The starting design was a 123-residue nanobody directed at the ribosomal silencing factor RsfS from Alphaproteobacteria.

Target sequence: MPKKKLITIIKDCLEEMKAQDTVILDIKDKSSIADYMVVSSGTSTRHVSSIADKIQRTLKTSSCKNIKVEGLQNCDWVLIDALDVIVNIFKPEVREFYMIEKIWSENLVLDTKKSLGT

Starting nanobody: EVQLLESGGGEVQPGGSLRLSCAASGFTFFLLPMSWYRQAPGKQREWVSTINNNGNTDYAESVKGRFTISRDNAKNTLYLQMSSLRAEDTAVYYCAKGQPTYDPGPFVEVDYWGQGTLVTVKP

Predicted starting complex, target first:
């Protein structure tokens, strides 16, 4: 499946399911694991679960094979590994705790006083 | 496929130190919490320590102040630095992968176990 079509399918699922605060990161030059990382939020564990279910079903009908899903037991954080795209659906407080969309951000470095002290 | 391969175990005198490593592959290591567990002969497997993706850690009371968990996400490797070792630390040590979770404590359910590495602290 073309990578751009995969990301569009995921974006459409997120919009349809009313996921909040979606961020899409291009990580091709930052990680060998995937090309894109998607981070989004559901308002509750049930909403997170429903978003994850929609994405899974839509990707299966779109001939996307070998999808791995983790976190469905608690639905505080669901990770969908669709090979070239990694999708993370969080409850908001869990998202703020982990802050994974900032892993490659220079803002995390600039938020430390050590970087500004030069 | 998920693989967890522990190394660094061995025989050590009381008060000694060892560094365990766990090489991980087949999953999104840098996004997931990782743990060490151990099992002494004839006992149930017990939690030792967890490290989250953001670097937050927690330890079993019996090892606090003596063990340090760490991770190298670039190398997909989990570490356990063990210091001030005691005879009661003798066990097979296991690397564990769990589901995404908020709490850096013991995993509710372990998805995959490593094969284990034996640590023997002589009496």

The nanobody's three binding loops lay across strands and helices of RsfS. With each chain numbered sequentially, Phe30 and Leu31 of CDR1 sat on a hydrophobic patch, and Asn52 to Asn54 of CDR2 met target Phe97 and Tyr98. CDR3 reached from target Glu70 to Val94. All structures and binding effects here were computed, and experiments would be needed to confirm them.

Each variant was made from, and compared with, the best design so far, called the template.

## Variant 1: Y102H

Binder Tyr102, in CDR3, rested against target Val94 and Phe97, with its backbone hydrogen-bonded to Tyr98. Predicted affinity after Y102H was essentially unchanged, and the template was kept. Histidine preserved these contacts and also leaned on Tyr98, while binder Leu31 lost contact with target Trp77. One flat ring could apparently stand in for another.

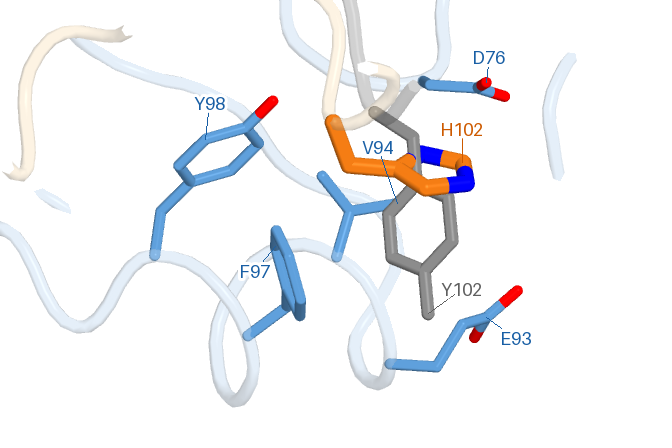
Y102H, with the old side chain in gray, the new one in orange, and target residues including Val94, Phe97 and Tyr98 in blue. The close-ups each come from a single predicted structure, whose polar contacts are dashed; the text goes by what most predictions agree on, which may be fewer bonds.

## Variant 2: L31A+Y102M

Binder Leu31 nestled among target Met37, Trp77, Leu79 and Ile100, while Tyr102 lay on target Val94 and Phrase-free helix neighbor Phe97. Neither the template nor the variant emerged as the better predicted binder, so the template stayed. The variant could not be placed reliably on the target, leaving it unclear how the two nonpolar replacements were accommodated.

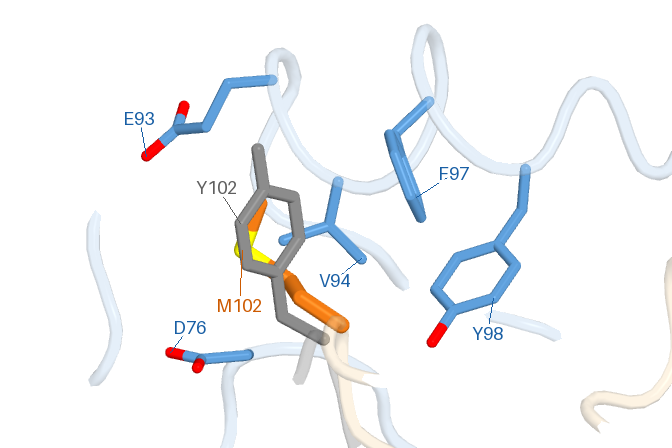
The Y102M substitution near target Val94, Phe97 and Tyr98.

## Variant 3: N53S+K97E

Binder Asn53 touched target Tyr98, and Lys97 in CDR3 formed a salt bridge with target Glu70. According to the prediction, this variant bound worse than the template. Its position on the target was uncertain. Setting a carboxylate opposite Glu70 probably turned attraction into repulsion, although this pair could not separate the two effects.

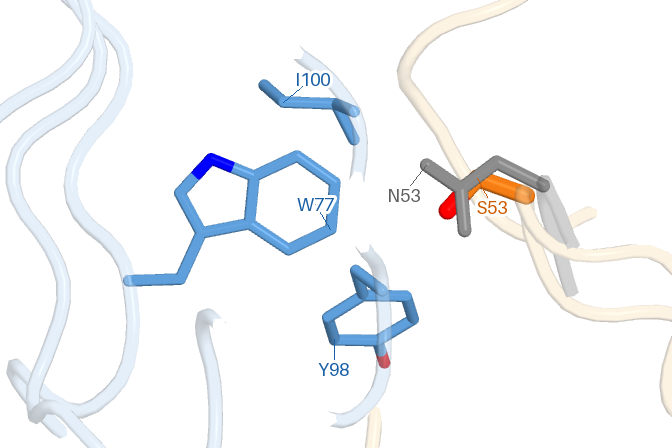
N53S, overlaid on the template's pose, with target Trp77, Tyr98 and Ile100.

## Variant 4: T28L+N53P

Thr28 in CDR1 only grazed target Leu79, Asp81 and Ile86, and binder Asn53 lay against target Tyr98. Computed affinity improved after T28L+N53P, and this variant became the template. Leu28 settled onto all three strand residues, and Pro53 contacted target Trp77 as well as Tyr98, though binder Asn54 lost its hydrogen bond to the target Phe97 backbone. Covering more nonpolar surface likely helped, but neither substitution could be credited alone.

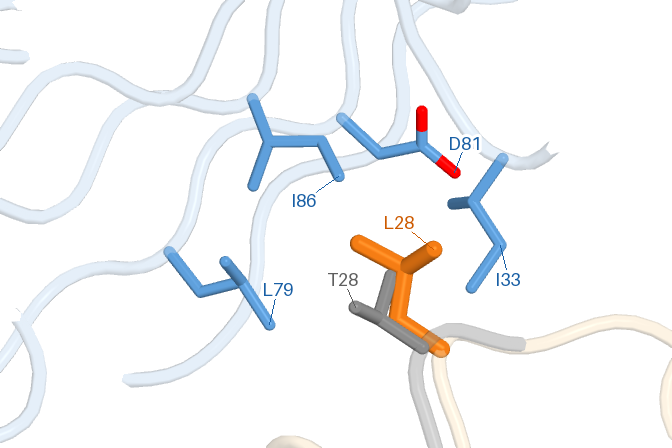
T28L beside target Ile33, Leu79, Asp81 and Ile86.

## Variant 5: E109T

Glu109 in CDR3 was hydrogen-bonded to target Gln73. Of the template and the variant, neither was expected to bind better, and glutamate was retained. Threonine also bonded to Gln73, suggesting that this contact needed no charge. Elsewhere, binder Leu32 met target Glu70 and the Tyr102 backbone bonded to target Tyr98, without evident benefit.

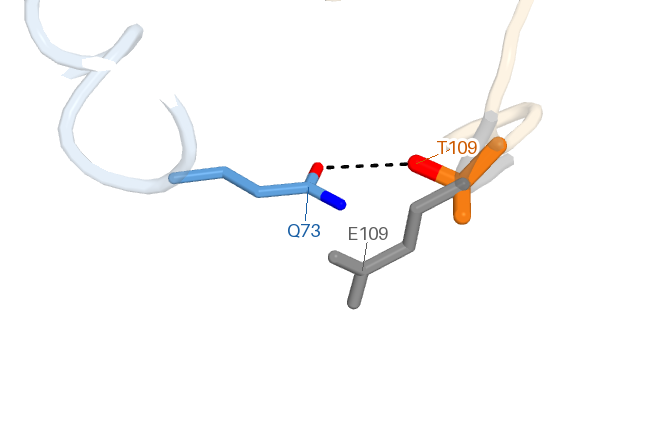
E109T next to target Gln73.

## Variant 6: L31H

In this template, binder Leu31 contacted target Leu79 and Ile100. The L31H variant was predicted to bind far worse than the template, and no dependable complex emerged. Since alanine had been tolerated here alongside Y102M, the likelier problem was forcing a rigid, polar ring into a hydrophobic site, more than losing leucine itself.

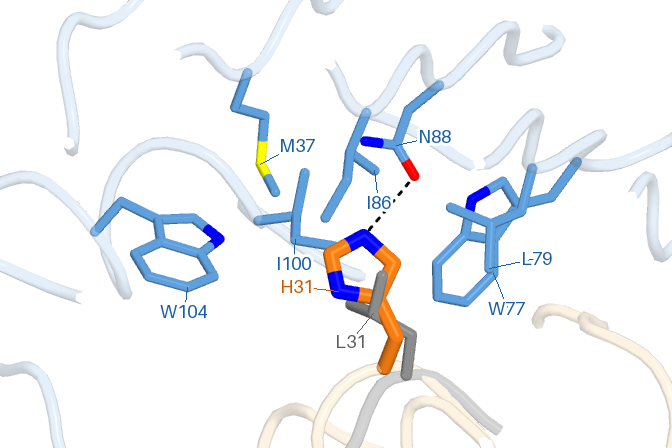
L31H among target residues including Met37, Trp77, Leu79 and Ile100.

## Variant 7: G105D

Gly105 in CDR3 made no lasting contact with RsfS. Modelled affinity after G105D was greatly improved, and the substitution was carried forward. Aspartate made no lasting contact either, but hydrogen bonds shifted elsewhere. Binder Thr101 and the Tyr102 backbone both bonded to target Asp76, and binder Asn54 regained the target Phe97 backbone, while the binder's Gly26 backbone let go of target Lys68. Replacing a flexible glycine may have favored a loop shape that presented its neighbors better.

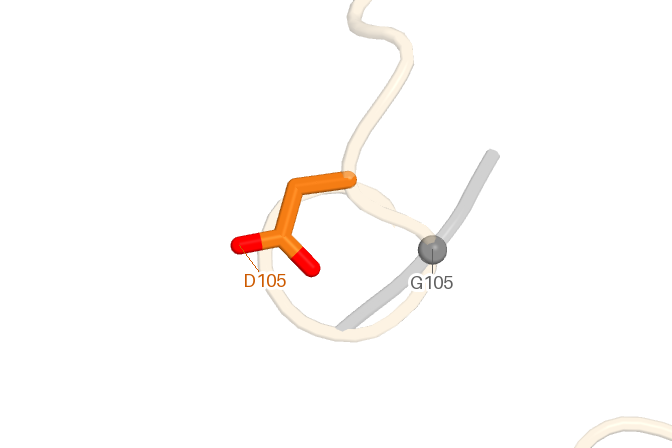
G105D, with no target residue near enough to be drawn.

## Variant 8: K97N

Binder Lys97 was still paired with target Glu70. Between the template and K97N, the template was by far the better predicted binder. The variant had no well-defined placement. Asparagine is shorter than lysine and neutral, so polarity alone probably could not replace the salt bridge.

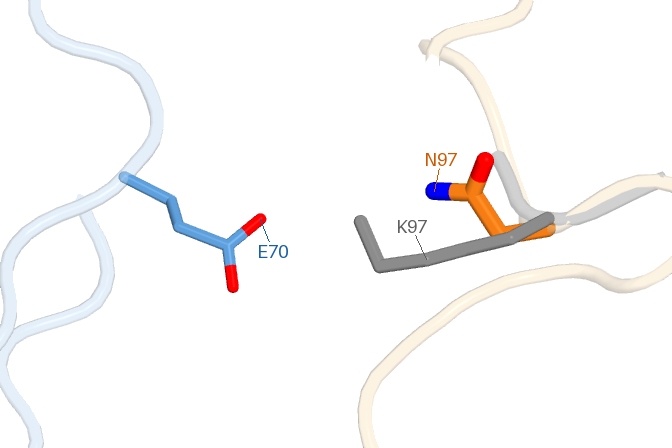
K97N, superimposed on the template's pose, with target Glu70.

## Variant 9: F107G

Phe107 in CDR3 had no consistent partner on the target. According to the prediction, F107G bound better than the template, which it then replaced. Glycine had no such partner either, so the contacts did not explain the gain. Removing a bulky ring may have eased the loop into its bound shape.

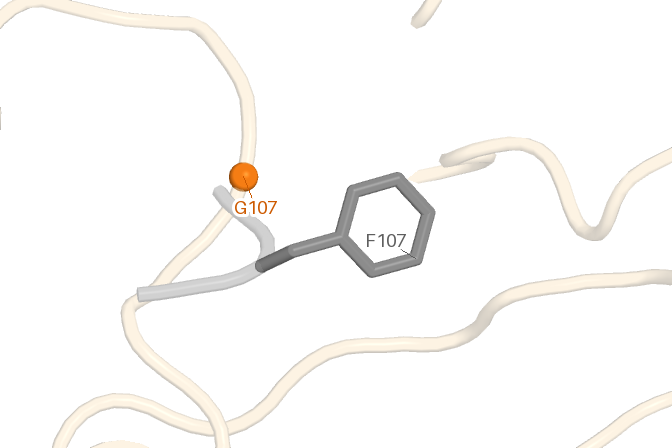
F107G, with the previous binder laid onto the new pose and no target residue close enough to show.

## Variant 10: E109L

Binder Glu109 now formed a hydrogen bond with target Asn74. Estimated affinity after E109L stayed about the same, and the template stood. Leucine lost the bond and only brushed Asn74. Together with E109T, this suggested that the hydrogen bond contributed little, perhaps because water could supply an equivalent one.

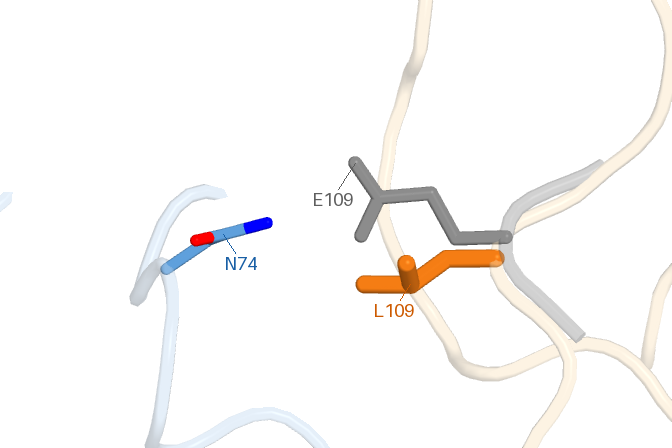
E109L beside target Asn74.

## Variant 11: K97E

This substitution reversed the charge of binder Lys97, the partner of target Glu70, with no accompanying change. Of the two designs, the template was computed to be much the better binder. The variant's binding mode was unresolved. Repulsion was the likely cause, as Glu97 would join binder Asp111, another acid already close to Glu70.

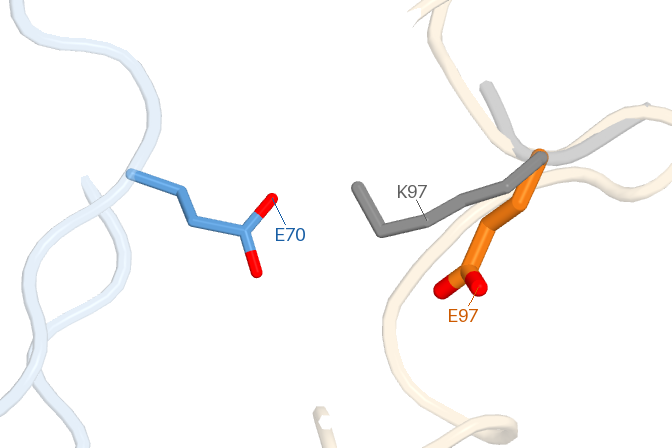
K97E, laid onto the template's pose, with target Glu70.

## Variant 12: K97F

Here an aromatic ring replaced the binder lysine that bridged to target Glu70. The prediction had K97F binding far worse than the template, with no trustworthy arrangement of the complex. Polar, acidic and hydrophobic replacements had now all fared poorly, pointing to the positive charge as the feature that mattered.

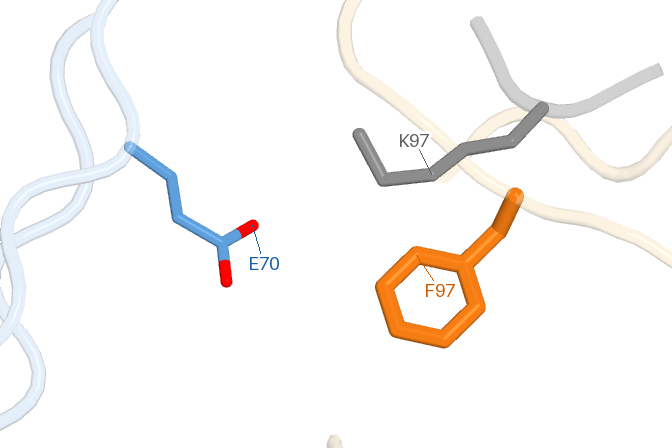
K97F near target Glu70.

## Variant 13: L32D+Y102K

Leu32 in CDR1 lightly touched target Glu70, Trp77 and Leu79. Binder Tyr102 lay on target Val94 and Phe97, its backbone bonded to Asp76. Predicted affinity after L32D+Y102K was sharply reduced, and the new contacts could not be determined. Asp32 may have been repelled by Glu70, or Lys102 may have suited its nonpolar neighbors poorly; neither was tested alone.

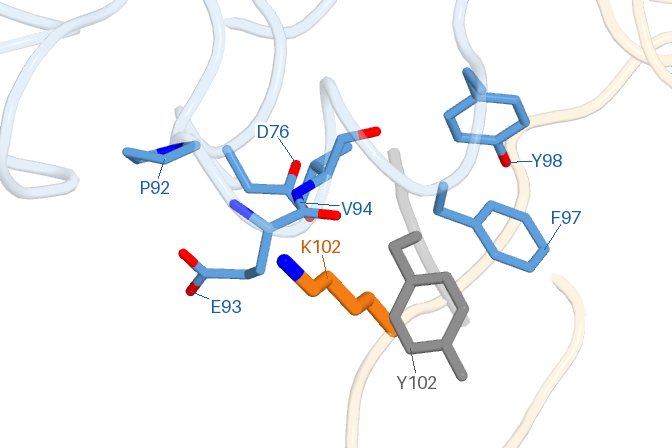
Y102K, overlaid on the template's pose, near target Asp76, Val94 and Phe97.

## Variant 14: N54L+Y102F

Binder Asn54 touched target Tyr98 and hydrogen-bonded to the backbones of Phe97 and Tyr98, while binder Tyr102 engaged target Asp76, Val94 and Phe97. Of the two designs, the template was the better modelled binder by a wide margin. Phe102 kept the tyrosine's contacts, but Leu54 traded its former interactions for contact with target Met99, and binder Asn52 parted from Tyr98. Leucine's side chain cannot hydrogen-bond, making N54L the likelier cause, though it was not isolated.

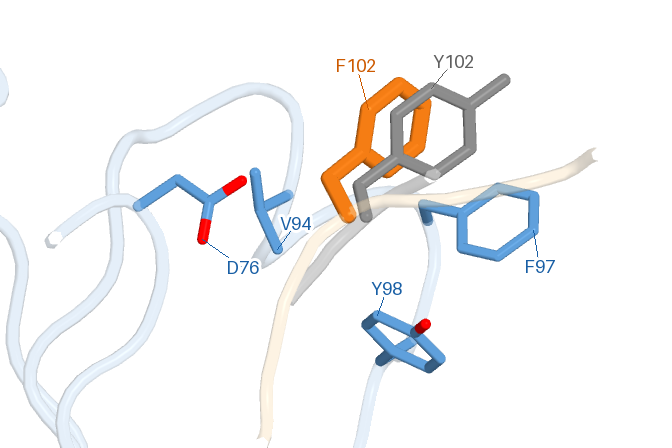
Y102F with target Asp76, Val94, Phe97 and Tyr98.

## Variant 15: P100K

Pro100 in CDR3 fitted against target Glu70 and Trp77. By the prediction, P100K bound far worse than the template, and its placement was uncertain. A positive charge near Glu70 might have seemed attractive, but the long, flexible lysine probably sacrificed proline's compact fit and its restraint on the loop.

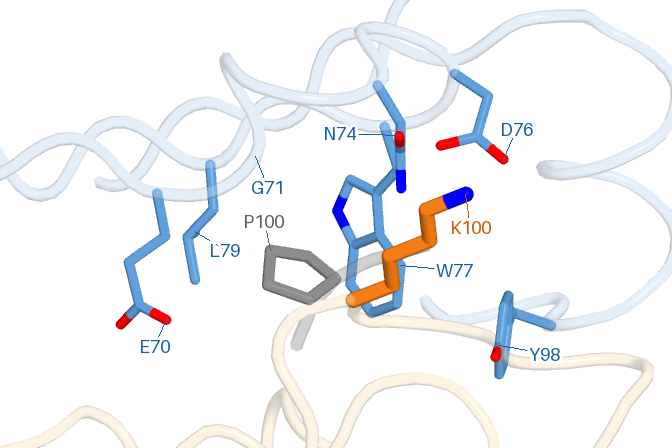
P100K, superimposed on the template's pose, near target Glu70, Asp76 and Trp77.

## What the predictions favored

The best design was variant 9, which carried T28L+N53P+G105D+F107G and was predicted to bind far better than the start.

Final nanobody: EVQLLESGGGEVQPGGSLRLSCAASGFLFFLLPMSWYRQAPGKQREWVSTINPNGNTDYAESVKGRFTISRDNAKNTLYLQMSSLRAEDTAVYYCAKGQPTYDPDPGVEVDYWGQGTLVTVKP

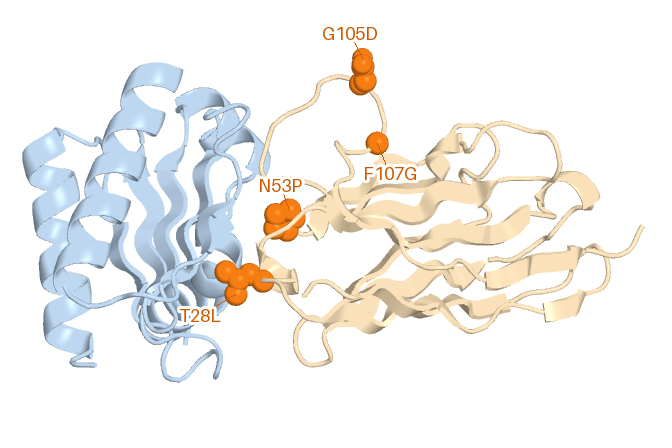
The whole final complex, with the target in pale blue, the binder in pale orange, and side chains that differ from the start as orange spheres.

The predictions favored nonpolar CDR1 side chains, with Leu28, Phe30 and Leu31 covering the target patch around Leu79, Ile86, Ile100 and Trp104. In CDR2 they favored Pro53, introduced together with Leu28, against target Tyr98, and a hydrogen-bonding Asn54 beside it. CDR3 did best with a positive Lys97 opposite target Glu70, a compact Pro100 on target Trp77, and hydrogen bonds from Thr101 and the Tyr102 backbone to target Asp76. Binder Asp105 and Gly107 helped without steady contact, possibly through loop shape, while position 102 accepted histidine and position 109 was permissive.

The changes to avoid in the binder were removing the charge at 97, placing a polar ring at 31 and putting lysine at 100. On the weaker evidence of paired substitutions, the predictions also disfavored new charges at 32 and 102 together, and a hydrophobic side chain at 54.